# Reshaping a Nanobody Against a DUF2195 Family Protein

Our target was a DUF2195 family protein from the Brucella/Ochrobactrum group: MFRLIYGVVLTASFCGVAGAEDVGGVVFENKLAECVTVTGESAVLKANAITVKTHFRLNRPIGDCGCFSARAIYTSSVTIERVQEMLQQGIIPINKDAVKTLVLASEASLAGNRKINVQLTCARPT

Our starting binder was this nanobody: QVQLVESGGGLVQAGGSLRLSCAASGRGFSSYIMGWFRQAPGKERDIVAAISRSGSYTYYADSVKGRFTISRDNAKNTVYLQMNSLKPEDTAVYYCNARKFTGGGGFLYDSWGQGTQVTVSS

Let's look at the site, numbering each chain sequentially rather than by an antibody scheme. Target F68 lay against binder I33 in CDR1, A50, S52 and Y59 in CDR2, and F101 in CDR3. Binder D46 and R53 formed salt bridges with target R124 and D64, respectively.

All structures and binding effects here were computed and would need experimental confirmation. Each round made replacements in the baseline, the best design so far.

## Round 1: Y57→K/R99→G/G103→L/L108→P

In CDR2, Y57 rested on target C65 and G66. In CDR3, R99 hydrogen-bonded to the backbone of target F68 and T126, G103 grazed target P61, and L108 had no steady partner.

Here's what these replacements did: they lowered predicted affinity. No reliable pose emerged, and no single change could be blamed.

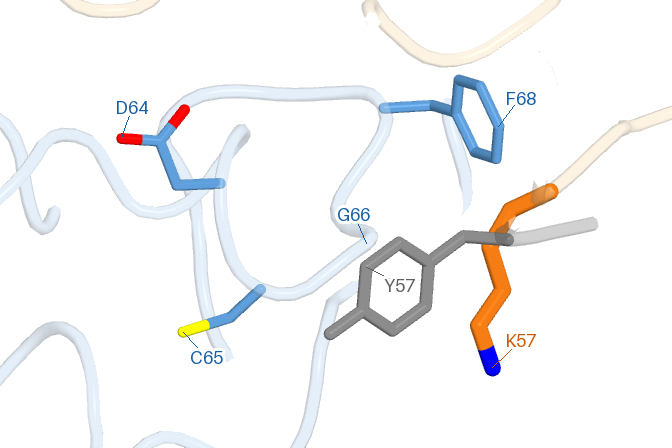
Y57→K near target D64, C65, G66 and F68, with the old side chain gray, the new one orange and target residues blue. The close-ups each come from a single predicted structure, whose polar contacts are dashed; the discussion ignores those that don't recur across predictions.

## Round 2: G103→T

Binder G103 lay just within reach of target P61. The variant's modelled grip neither tightened nor loosened appreciably. Threonine also only brushed P61, apparently adding little, and was not kept.

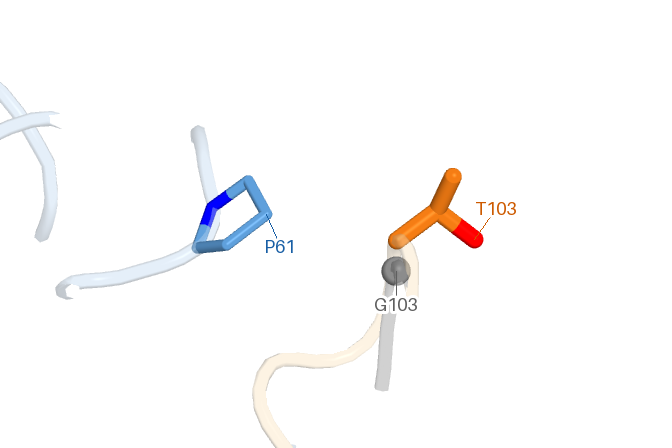
G103→T beside target P61.

## Round 3: Y57→K

Binder Y57 leaned on target C65 and G66. The predicted binding verdict for Y57→K: steady. Lysine merely skimmed those residues and target F68, suggesting the ring was dispensable. The baseline stayed.

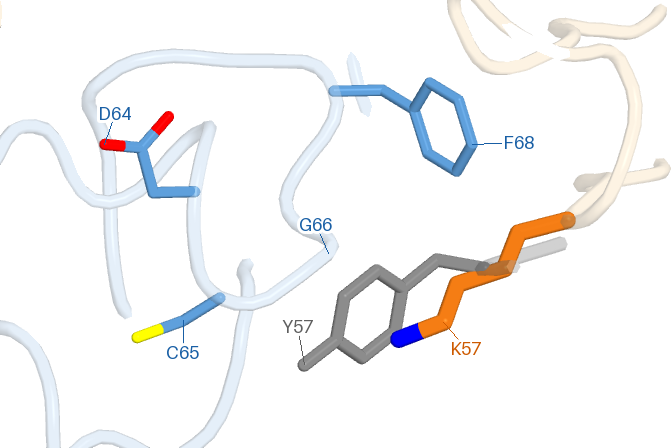
Y57→K near target D64, C65, G66 and F68.

## Round 4: R99→L/F107→R

In CDR3, R99 bonded to the target backbone, while F107 grazed target F68 and S69. With both replacements introduced, predicted affinity fell.

Leucine only brushed F68, R107 found no stable partner, and binder D46 lost its bridge to target R124. Leucine's side chain cannot donate hydrogen bonds, which may have contributed.

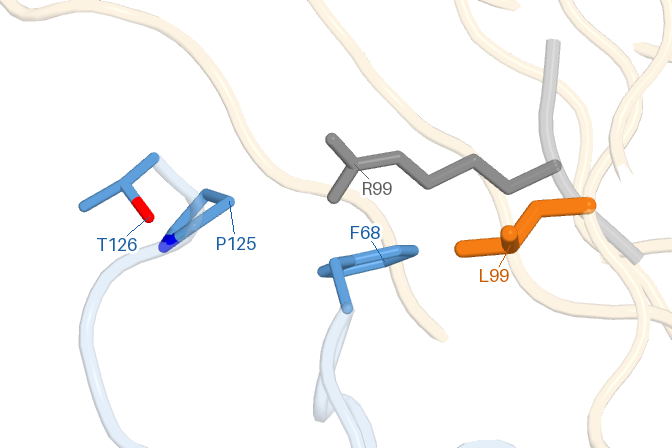
R99→L near target F68, P125 and T126.

## Round 5: F101→L

Binder F101 sat against target G63, C67, F68 and S69. The F101→L complex was predicted to bind about as tightly as the baseline, which stayed. Leucine settled on target S69 and A70, so another hydrophobic side chain could apparently serve.

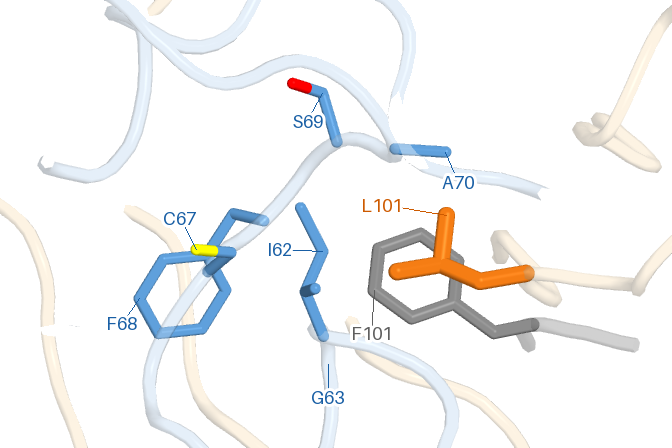
F101→L among target I62, G63 and C67 through A70.

## Round 6: I51→M/Y59→E/G104→N/G105→E

Binder Y59 lay across target F68, R124 and P125. Binder I51, G104 and G105 lightly touched target F68, N95 and A70, respectively. Here's what this set did: it lowered computed affinity.

E59 kept only F68, binder S52 lost its packing there, and the other replacements made glancing contacts. Losing tyrosine's broad surface was one plausible cost.

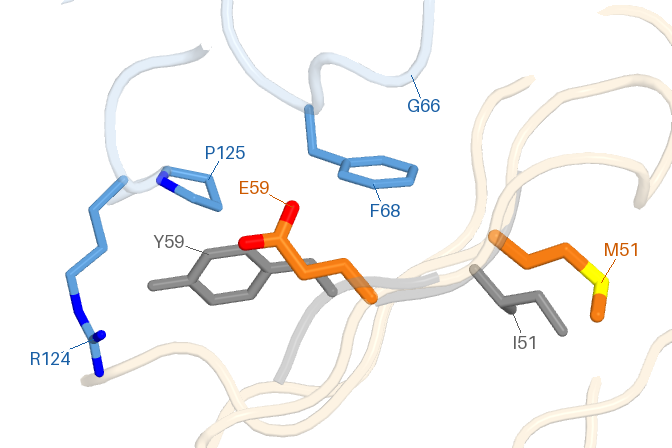
Y59→E/I51→M near target G66, F68, R124 and P125.

## Round 7: F101→Y/G103→L

Binder F101 covered target G63 and C67 through S69, while G103 grazed target P61. The variant's predicted grip loosened.

Tyrosine hydrogen-bonded to the backbone of target F68 but gave up G63 and C67, and leucine made only faint contacts. Perhaps the bond could not repay the lost packing, though neither replacement was tested alone.

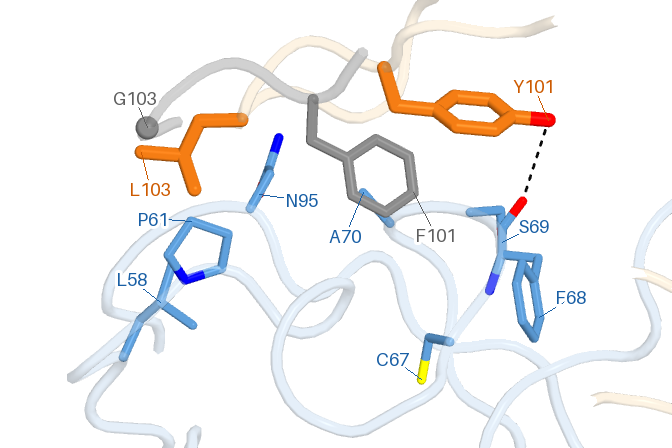
F101→Y/G103→L near target P61, F68, S69 and N95.

## Round 8: F101→N

Binder F101 presented its ring to the patch around target F68. The computed binding verdict for F101→N: worsened. Asparagine barely reached target P61 and G63. Since similarly sized leucine had been tolerated, polarity was the likely problem.

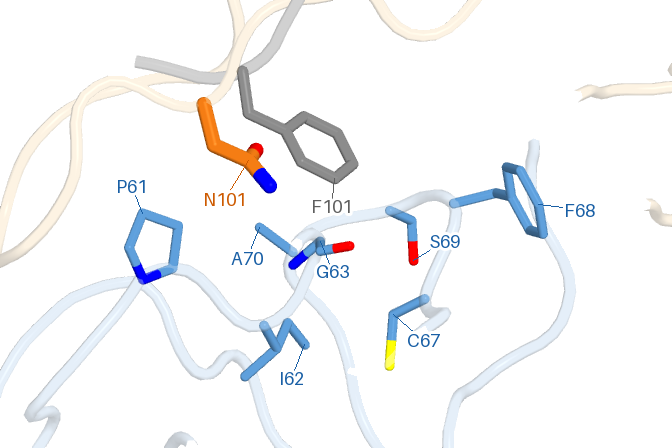
F101→N near target P61, G63, F68 and S69.

## Round 9: R99→V

Binder R99 reached the backbone of target F68 and T126. With valine introduced, predicted affinity fell sharply, and no dependable pose remained. This isolated replacement suggested that the position needed length, positive charge or a hydrogen-bond donor.

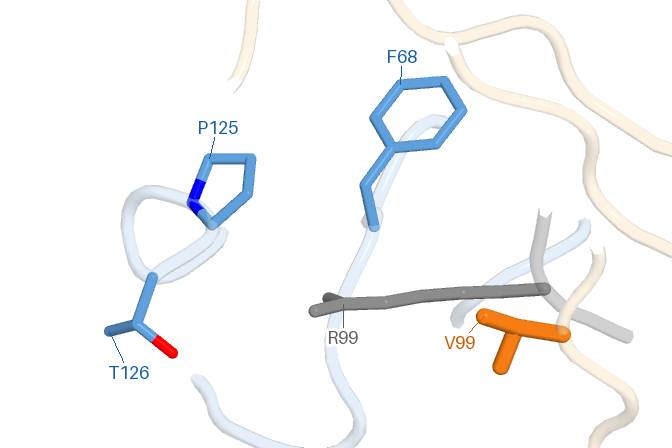
R99→V near target F68, P125 and T126.

## Round 10: I51→F/Y57→Q

In CDR2, I51 grazed target F68, and Y57 covered target C65 and G66. This complex was predicted to bind far less tightly than the baseline.

Its geometry was uncertain. Because position 57 had tolerated lysine, extra bulk at 51 was a suspect, though glutamine could not be cleared.

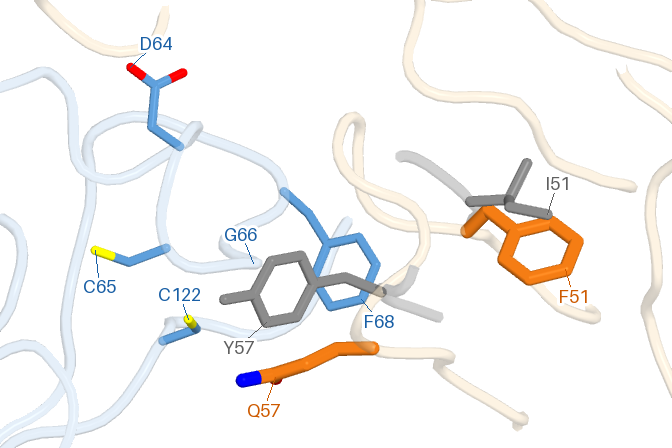
Y57→Q/I51→F near target C65, G66, F68 and C122.

## Round 11: I51→W/T58→W/F101→T/G104→Y

Binder I51 and T58 skimmed target F68, F101 pressed against it, and G104 grazed target N95. Here's what these replacements did: they greatly lowered predicted affinity.

The binder could not be placed confidently. Three added aromatics might have crowded the loops while threonine removed hydrophobic surface.

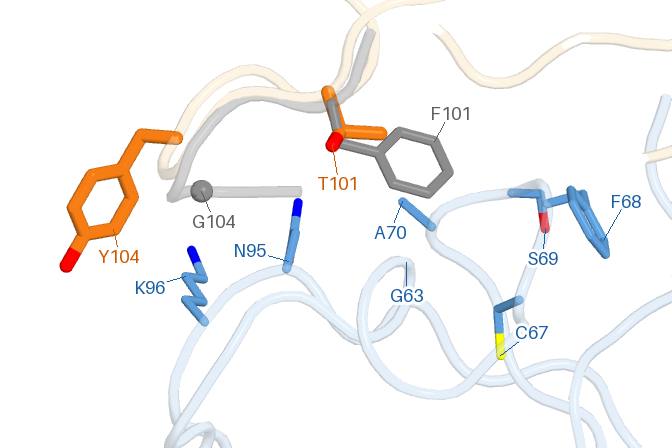
F101→T/G104→Y laid onto the earlier pose, near target F68, S69, N95 and K96.

## Round 12: G103→T/F107→E

Binder G103 barely met target P61, and F107 barely met target F68 and S69. The variant's modelled grip tightened, and it became the baseline.

Neither new residue held a steady contact, although framework I47 gained packing against target R124. G103→T alone had been neutral, pointing to glutamate or the combination, but the contacts left the reason unclear.

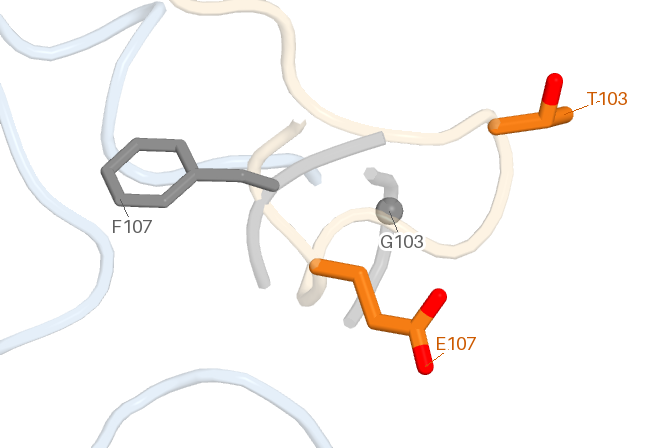
F107→E/G103→T, with the old binder laid onto the new pose and no target residue close enough to draw.

## Round 13: A50→D/S52→D/R99→V/L108→Y

Binder A50 and S52 flanked target F68, R99 bonded to its backbone, and L108 now rested on target S69. The predicted binding verdict: much worse.

No trustworthy pose emerged. R99→V alone had already been very costly, and two carboxylates beside a hydrophobic ring may have added strain.

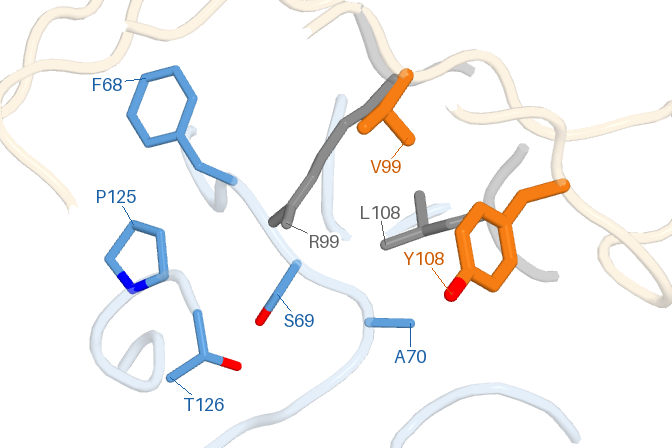
L108→Y/R99→V laid onto the earlier pose, near target F68, S69, A70 and T126.

## Round 14: I33→S

In CDR1, I33 lay against target F68. With serine introduced, predicted affinity rose, and the replacement was carried forward.

Serine kept that contact. Binder T103 gained packing against target R60 and P61, binder F101 left P61, and binder G105 formed a backbone-to-backbone hydrogen bond with target N95. The smaller side chain may have let CDR3 settle differently.

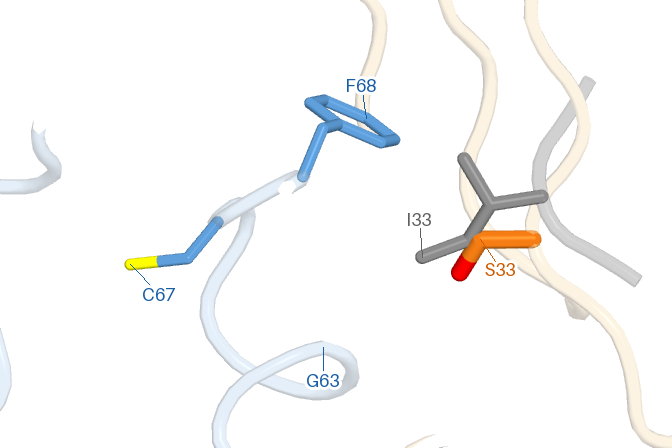
I33→S near target G63, C67 and F68.

## Round 15: Y57→K/R99→K/G106→S/L108→P

Binder Y57 covered target C65 and G66, and R99 bonded to target F68 and T126. Binder G106 hydrogen-bonded through its backbone to target N95, while L108 lacked a steady contact. This complex was predicted to bind more tightly than the baseline, and replaced it.

K57 kept its packing and added a salt bridge to target E34. K99 lay against target F68, S106 preserved the N95 bond, and P108 met target A70. Binder F37 and N97 took over from S52 and Y59 around F68, G104 gained a backbone bond to N95, and I47 left target R124.

Lysine plausibly preserved reach and charge at 99, while proline may have stiffened CDR3. Y57→K alone had been neutral, so the credit stayed with the set.

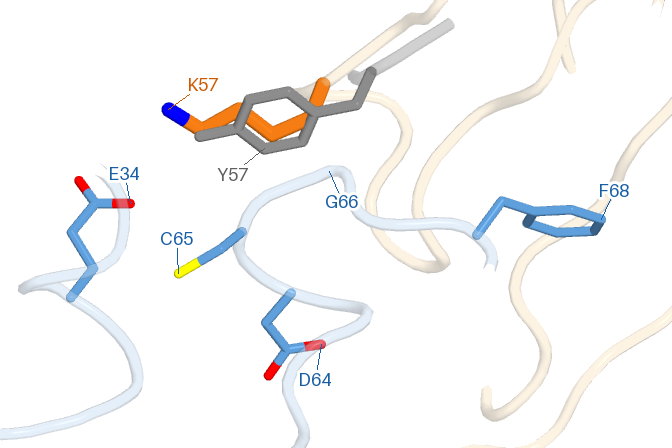
Y57→K near target E34, C65 and G66.

## Round 16: G35→S

In CDR1, G35 lightly touched target F68. The variant's predicted grip neither tightened nor loosened noticeably, and the baseline stayed.

Serine also just grazed F68. Binder Y59 regained packing there as F37, N97 and K99 lost it, apparently an even trade.

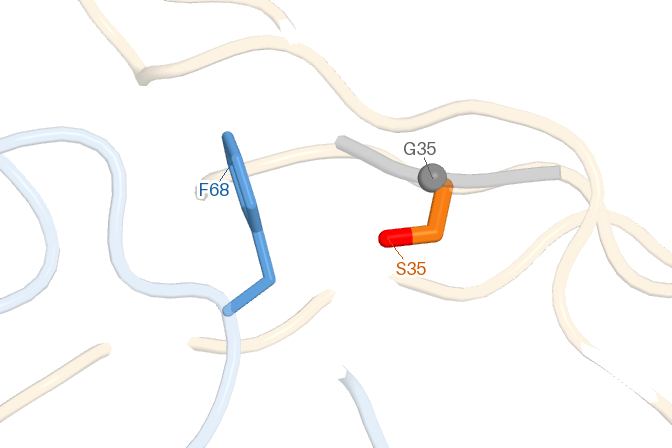
G35→S beside target F68.

## Round 17: G35→N/P108→R

Binder G35 skimmed target F68, and P108 sat against target A70. The computed binding verdict: much worse, so neither replacement was kept. Without a reliable pose, crowding near F68 and loss of proline's rigidity remained only possibilities.

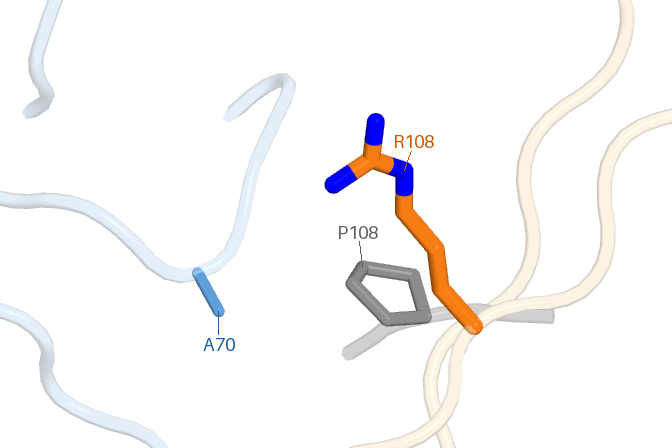
P108→R beside target A70.

## What the predictions favored

The best design came from round 15 and carried I33→S/Y57→K/R99→K/G103→T/G106→S/F107→E/L108→P. It was predicted to bind far better than the start, with a confidently modelled interface.

Its sequence was: QVQLVESGGGLVQAGGSLRLSCAASGRGFSSYSMGWFRQAPGKERDIVAAISRSGSKTYYADSVKGRFTISRDNAKNTVYLQMNSLKPEDTAVYYCNAKKFTTGGSEPYDSWGQGTQVTVSS

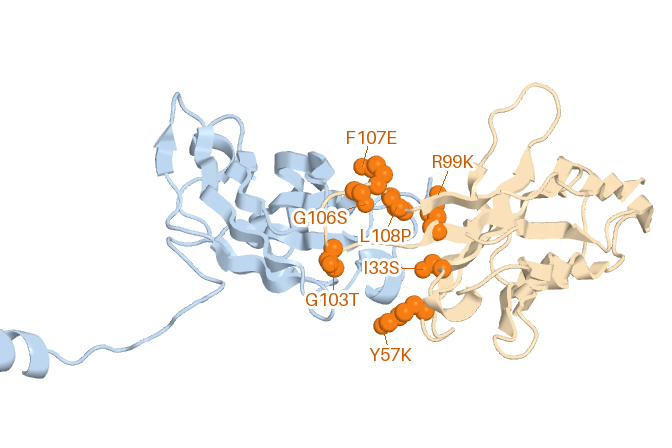
The final complex, target pale blue and binder pale orange, with side chains that differ from the start as orange spheres.

So what did this target want? The predictions favored surrounding target F68 with small binder residues at 33 and 50, F37 and N97, a hydrophobic side chain at 101, and a long, positive one at 99. Along CDR3, they favored backbone bonds from 104 through 106 to target N95, flanked by T103 on target P61 and P108 on target A70.

Around that core, binder I47 and Y59 covered target P125. Binder D46, R53, K57 and E107 paired with target R124, D64, E34 and R71, respectively, though no bridge's value was isolated.

The clearest things to avoid were valine at binder position 99 and asparagine at 101. More tentatively, because they came in combinations, the predictions disfavored aromatics at 51, acidic residues at 50, 52 and 59, and asparagine at 35 paired with arginine at 108.